Side-chain replacements in a minibinder against a helix-turn-helix domain protein

The target was a helix-turn-helix domain protein from Cyanophyceae.

Target sequence: MSISEHTNLPQEQETLASFVQRVRASLGLSQHEVALKAGIHLQSLGKIERGLTSRLNYKTLNGLALALQTPVEYLDAVSKGLPLAATTELKFCPHCWTPGTAPDPLWTHARAKFCCFCGFQLINRCPSCSEPISSMKFRFCPFCGCSYKAKTTAG

Starting binder sequence: SELEARKARLLQKLRDYLADMPEDLKGLSRRQRREVRRRVYRYIRQVRRARSLAEVERLNRRINRFMDAASNEAERLEEEAERSGASPPNQ

Predicted complex (target, then binder):
């Protein structure tokens, strides 16, 4: 297994089964734990990890994204066999970002650490509880309620 | 302490697994489920005796591999029963 497990991005030509297995292993979670957190039956997760499930419904996608601490867009793309070349880490500027919208593409480059517009540090995890941001549509952390947007808006 | 917190989480994970396994592993035979239960109790004792974060981390990985293997076998047996027309009854 590759030591590149420090990234939660889909790898080149990675299958859904491989992606789910690898990300779960990097979190130190069993299939049972992921199934519980995702709100799905254990056997459904087992089928996914064995490559027996080619498409995921909306509920399963969102549940797995939260349980695996990965953006739902990554799971969706991998499940559909879409090209991985455009896959980027979900990051945004807490000052420039408009909640409910996609992050600026300049923020999501793998090596980007600071907002190129205002200089603030980009976030990809809840600043309060450290849970990863799992959807571009969330304004608040679903685990602790922390606002992802800084309270001071640019005037 | 972080050691005790991690041990507590791993122990709770094992207890939750015991509670859920009759439903989650219903594809296994009664003998297989007894063996799973026995090994879980063995892991509980090992976690209680662990004295370092490194030991707990190694145990967590072994426990994950064990739980995943049991789940995969249960699913495989259910699929075989479905193809052969046998239905695994409530056991």
């Amino acid at each position: 297994m590759s030591i590149s497990e420090h990234t939660n991005l889909p790898q080149e030509q990675e299958t859904l089964a491989s992606f789910v297995q690898r990300v779960r292993a990097s979190l130190g979670l069993s299939q049972h734990e992921v199934a519980l957190k995702a709100g799905i039956h254990l056997q459904s997760l087992g089928k996914i990890e064995r490559g027996l499930t080619s498409r995921l419904n909306y509920k399963t996608l969102n549940g797995l994204a939260l349980a695996l601490q990965t953006p739902v867009e990554y799971l969706d793309a991998v499940s559909k066999g879409l090209p991985l070349a455009a896959t980027t880490e979900l990051k945004f500027c807490p000052h420039c970002w408009t909640p409910g919208t996609a992050p600026d593409p300049l923020w999501t480059h793998a090596r980007a650490k600071f907002c190129c517009f205002c200089g603030f540090q980009l976030i990809n995890r809840c600043p309060s509880c450290s849970e990863p941001i799992s959807s571009m549509k969330f304004r608040f952390c679903p685990f602790c309620g922390c606002s992802y947007k800084a309270k001071t808006t640019a005037g | 302490s972080e050691l005790e917190a991690r041990k507590a989480r791993l122990l709770q994970k094992l207890r939750d697994y015991l509670a859920d396994m009759p439903e989650d592993l219903k594809g296994l035979s009664r003998r297989q489920r007894r063996e799973v239960r026995r090994r879980v109790y063995r892991y509980i004792r090992q976690v209680r005796r662990a004295r370092s974060l490194a030991e707990v981390e190694r145990l967590n990985r072994r426990i994950n591999r064990f739980m995943d293997a049991a789940s995969n076998e249960a699913e495989r047996l259910e699929e075989e029963a479905e193809r052969s027309g046998a239905s695994p009854p409530n056991q």

All structures, and all gains, losses and ties in binding, were computed rather than measured.

The first mutant combined Y17→M in helix 1 of the binder with E75→L in helix 3. Neither original residue had assignable contacts, because the starting design could not be placed reliably on the target. The mutant was predicted to bind more tightly and became the working design. L75 lay against target G46, K47 and R50, while M17 only grazed target H32. Leucine plausibly suited the surface formed by a glycine and the aliphatic stems of two basic residues, although this comparison did not separate the two replacements.

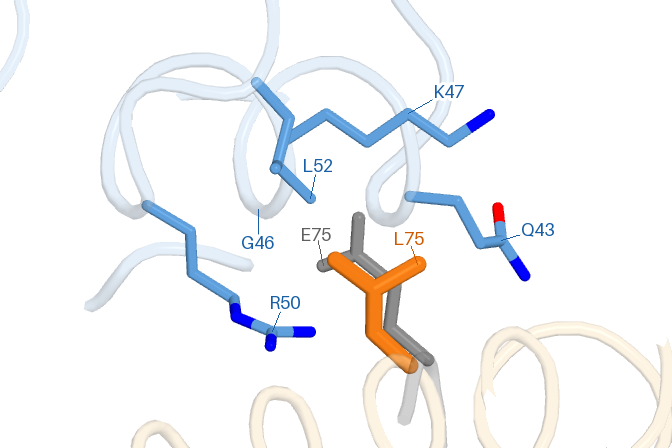
E75→L is shown with the old side chain in gray, the new one in orange and target Q43, G46, K47, R50 and L52 in blue. In every panel, a dashed line is a polar contact in that particular model; only those that persist from model to model count as bonds in the text.

D16→M replaced a helix 1 aspartate that made marginal contact with target H32. The result was a poorer predicted binder, and D16 was retained. The methionine made similarly faint contact with target L36, so the contacts offered little explanation for the loss.

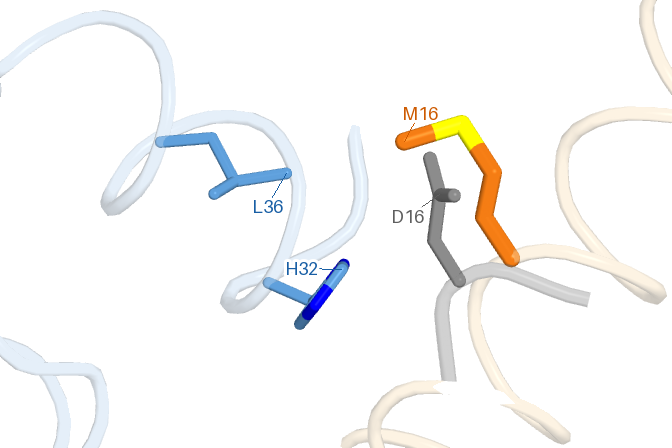
D16→M is shown with target H32 and L36.

L75→N put a polar amide in place of the leucine resting on target G46, K47 and R50. This mutant was predicted to bind more weakly and was set aside. It had no dependable position on the target. Since the two side chains are broadly similar in shape, the loss suggested that the nonpolar character of leucine mattered.

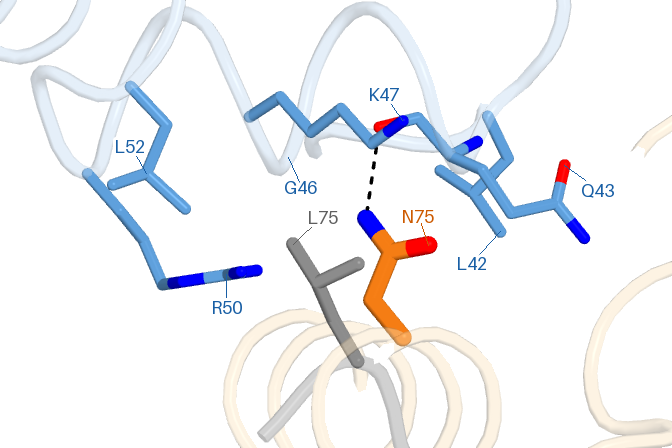
L75→N is shown with target L42, Q43, G46, K47, R50 and L52.

M17→Y restored the starting residue where methionine had brushed target H32. The mutant was a better predicted binder and became the working design. Y17 packed against H32, probably because a ring offers the imidazole a broader face, and binder L75 gained contact with target Q43. This design differed from the start only by E75→L, which tied the first mutant's gain to the leucine.

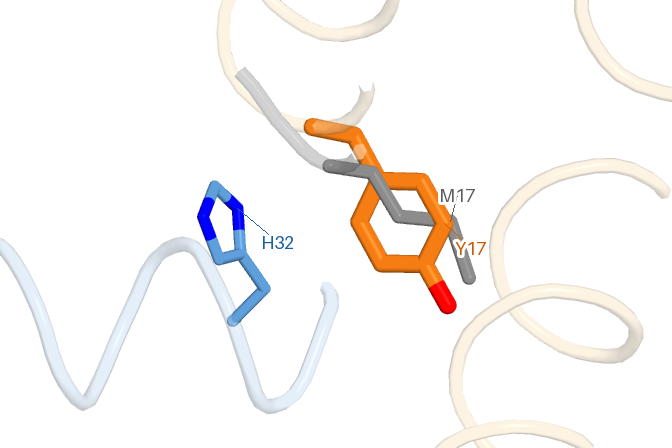
M17→Y is shown with target H32.

K13→R and D20→H were made together in helix 1. K13 had lain against target E33 and formed a salt bridge with it, while D20 had packed against target H32 and hydrogen-bonded to it. The pair was predicted to bind far more weakly and was not kept. No reliable complex emerged. Histidine may have been a poor substitute for a carboxylate beside H32, or the bulkier arginine may have fitted badly at E33, but neither replacement was tested alone.

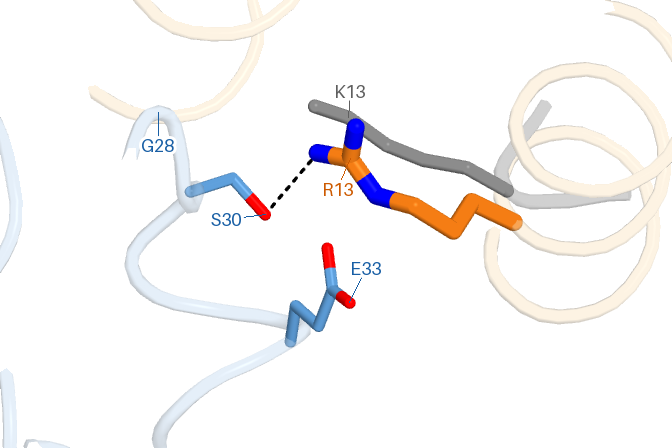
K13→R is shown with target G28, S30 and E33.

The next mutant paired D16→M with D24→N, also in helix 1. D16 had only skimmed target H32, whereas D24 had rested on target L42. Predicted to bind more tightly, this mutant became the working design with both replacements. N24 stayed against L42, M16 lightly touched target H32 and L36, and binder L75 lost its contact with target Q43. A neutral amide may be easier than a charge to accommodate beside a leucine. The earlier loss with D16→M alone also pointed toward N24, but that test had a different residue at binder position 17, and D24→N was never isolated.

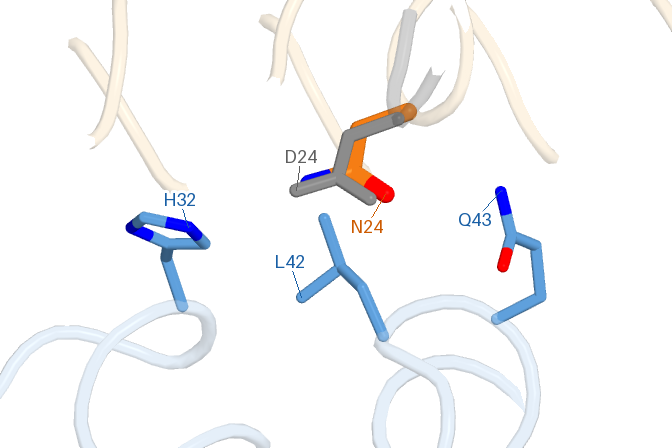
D24→N is shown with target H32, L42 and Q43.

E79→D shortened the helix 3 side chain that formed a salt bridge with target R50. It gave a poorer predicted binder, so E79 stayed. The salt bridge persisted with aspartate, and the contacts therefore did not account for the difference. A less favorable reach or the lower helix propensity of aspartate may have contributed.

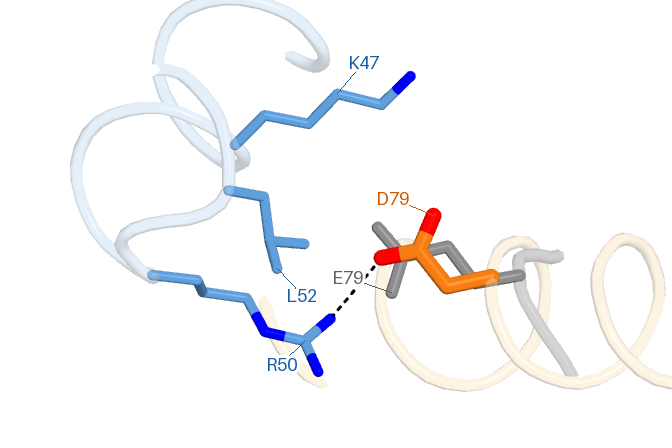
E79→D is shown with target K47, R50 and L52.

Y17→F removed the hydroxyl from the binder ring lying against target H32. The mutant was predicted to bind more tightly and was carried forward as the working design. F17 kept the contact with H32. The order at this position, phenylalanine ahead of tyrosine and tyrosine ahead of methionine, suggested that the aromatic ring supplied the useful packing and that the hydroxyl was a liability, perhaps because it is costly to remove from water.

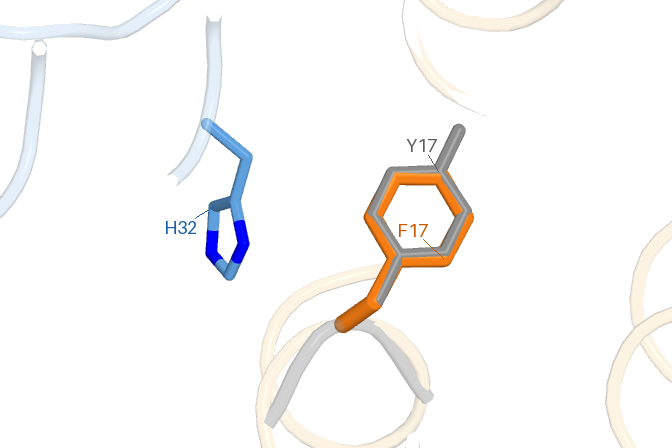
Y17→F is shown with target H32.

D20→G and L75→Q altered helices 1 and 3 at once. D20 had provided a hydrogen bond and packing at target H32, and L75 at this stage lay against target G46 and K47. The combination was a far poorer predicted binder and was dropped. G20 made no lasting contact, while Q75 shifted to target Q43 and hydrogen-bonded to target R50. Elsewhere, binder F17 lost its contact with H32, and binder S71 came away from target L42. The new hydrogen bond apparently could not offset these losses, and glycine may also have loosened helix 1, though each replacement's share was unresolved.

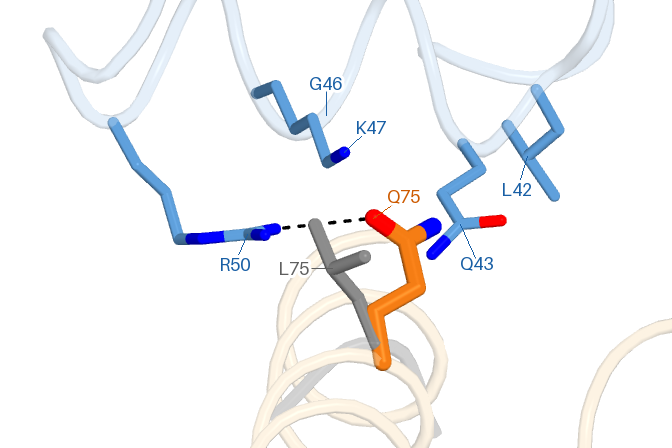
L75→Q is shown with target L42, Q43, G46, K47 and R50.

D68→E was combined with L75→W in helix 3. D68 had formed a salt bridge with target R24 and had both packed against target Q31 and hydrogen-bonded to its backbone; L75 had covered target G46 and K47. This mutant was predicted to bind far more weakly, leaving the working design unchanged. Its placement on the target was uncertain. Both replacements enlarged a side chain, so glutamate may have overshot the backbone hydrogen bond, tryptophan may have crowded the target helix, or both.

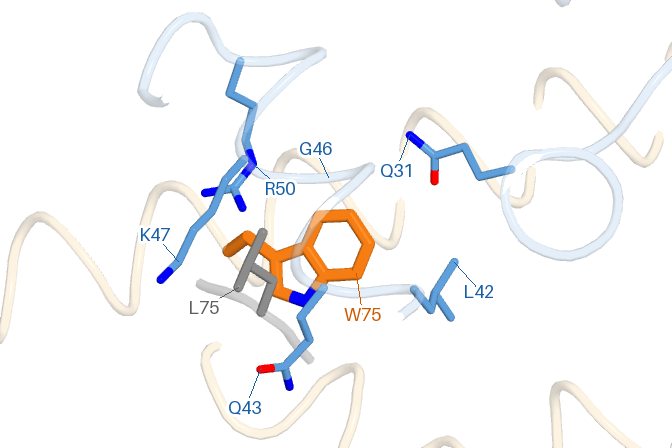
L75→W is shown with target Q31, L42, Q43, G46, K47 and R50.

D68→G and N72→T changed residues one turn apart on helix 3. D68 had engaged target R24 and Q31, and N72 had made its own hydrogen bond to Q31. A far poorer predicted binder resulted, and neither replacement was kept. The mutant had no well-defined binding mode. Glycine has no carboxylate, and the short, branched threonine may not reach as asparagine does, so the polar network around Q31 was probably disrupted. The two effects could not be separated.

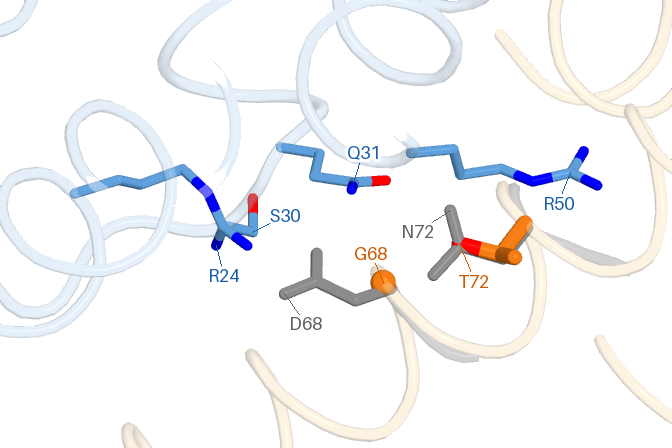
D68→G and N72→T are shown with target R24, S30, Q31 and R50, with the mutant superimposed on the working design's bound position.

N24→Y introduced a large aromatic side chain where the binder's asparagine sat against target L42. The mutant was predicted to bind more weakly, and N24 was retained. Y24 spread across target H32, H41 and L42, but the hydrogen bond from binder N72 to target Q31 disappeared. The added bulk may have shifted the binder enough to trade a useful polar contact for less valuable packing.

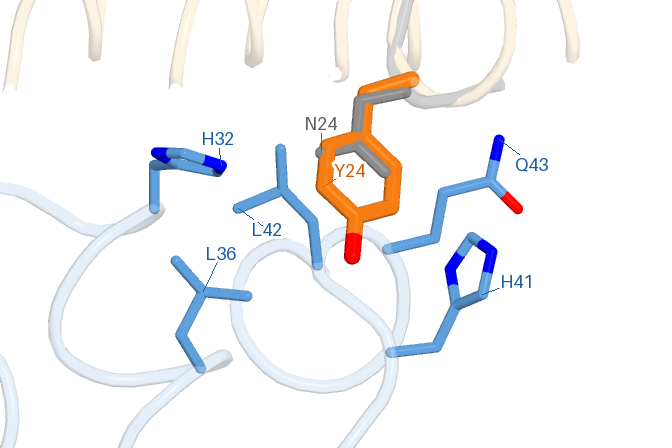
N24→Y is shown with target H32, L36, H41, L42 and Q43.

E23→D shortened a helix 1 glutamate that only just reached target Q43. Predicted binding was about the same, and the working design kept E23. D23 formed a backbone hydrogen bond with Q43, which brought no evident benefit, consistent with a peripheral position.

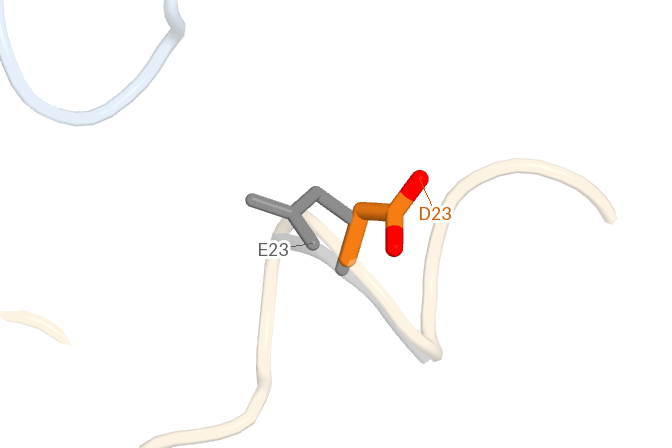
E23→D is shown with no target residue near enough to be drawn.

E78→R reversed the charge of a helix 3 residue in slight contact with target Q43. The mutant was neither a better nor a poorer predicted binder to any clear degree, and it was not adopted. R78 lay against Q43 and hydrogen-bonded to it. The cost of ordering a long, flexible side chain may have cancelled the value of these contacts.

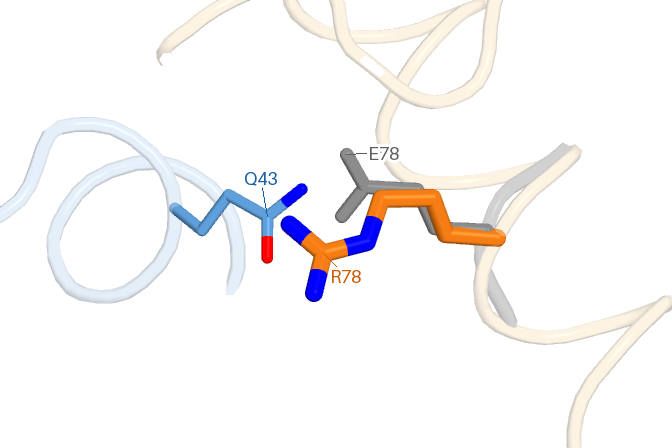
E78→R is shown with target Q43.

N64→H replaced a helix 3 asparagine that hydrogen-bonded to the backbone of target G28 and rested against target S30, both in a loop. With this single replacement the binder was predicted to bind far more weakly, so N64 remained. No trustworthy complex was obtained. The compact amide probably fitted the loop in a way that the larger imidazole ring could not reproduce.

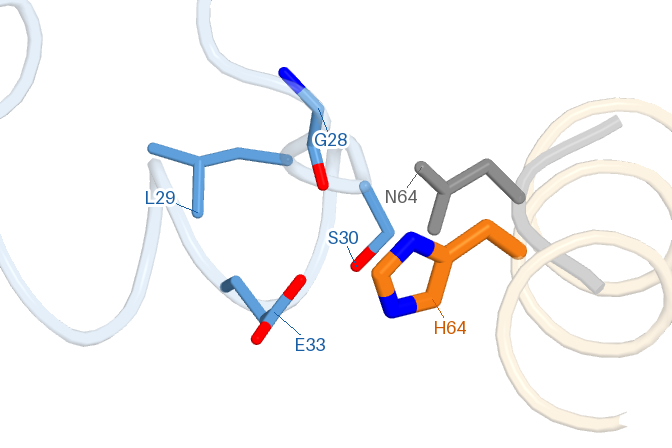
N64→H is shown with target G28, L29, S30 and E33.

The best design overall was the working design established by Y17→F. It differed from the start by D16→M, Y17→F, D24→N and E75→L, was a far better predicted binder, and had a confidently modelled interface.

Final binder sequence: SELEARKARLLQKLRMFLADMPENLKGLSRRQRREVRRRVYRYIRQVRRARSLAEVERLNRRINRFMDAASNEALRLEEEAERSGASPPNQ

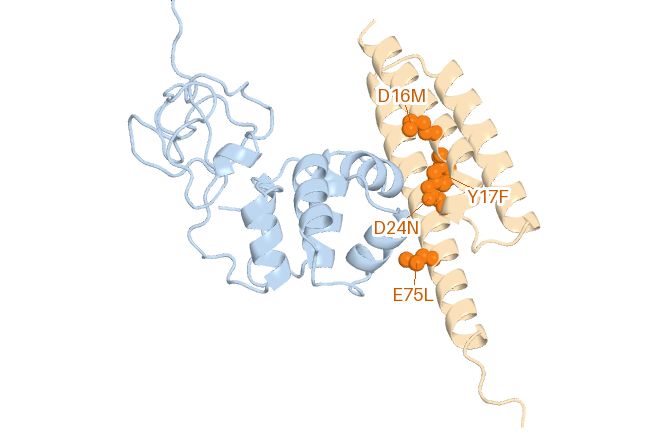
The whole final complex is shown with the target in pale blue, the binder in pale orange and the side chains that differ from the start as orange spheres.

Overall, the predictions favored a binder whose helix 3 presented compact polar side chains to the target region from R24 to Q31. Binder N64 met the G28 backbone and S30, D68 engaged R24 and the Q31 backbone, and N72 hydrogen-bonded to Q31. The evidence was most direct for N64, since D68 and N72 were changed only in double mutants. Further along, the predictions favored a medium-sized nonpolar residue, leucine, at position 75 against target G46 and K47, and glutamate over aspartate at 79 opposite target R50. Binder N60 and S71 also contacted the target, at G28 and L42 respectively, but were never varied.

On helix 1, the predictions favored phenylalanine at 17 against target H32 and, less certainly, a small neutral amide at 24 beside target L42. They also favored keeping binder K13 opposite target E33 and binder D20 at target H32, although neither was tested singly. They disfavored a charged or polar residue at 75, larger rings at 24 and 64, and the paired replacements that disturbed D20 or D68. Extra hydrogen bonds to target Q43 from binder positions 23 or 78 brought no predicted gain.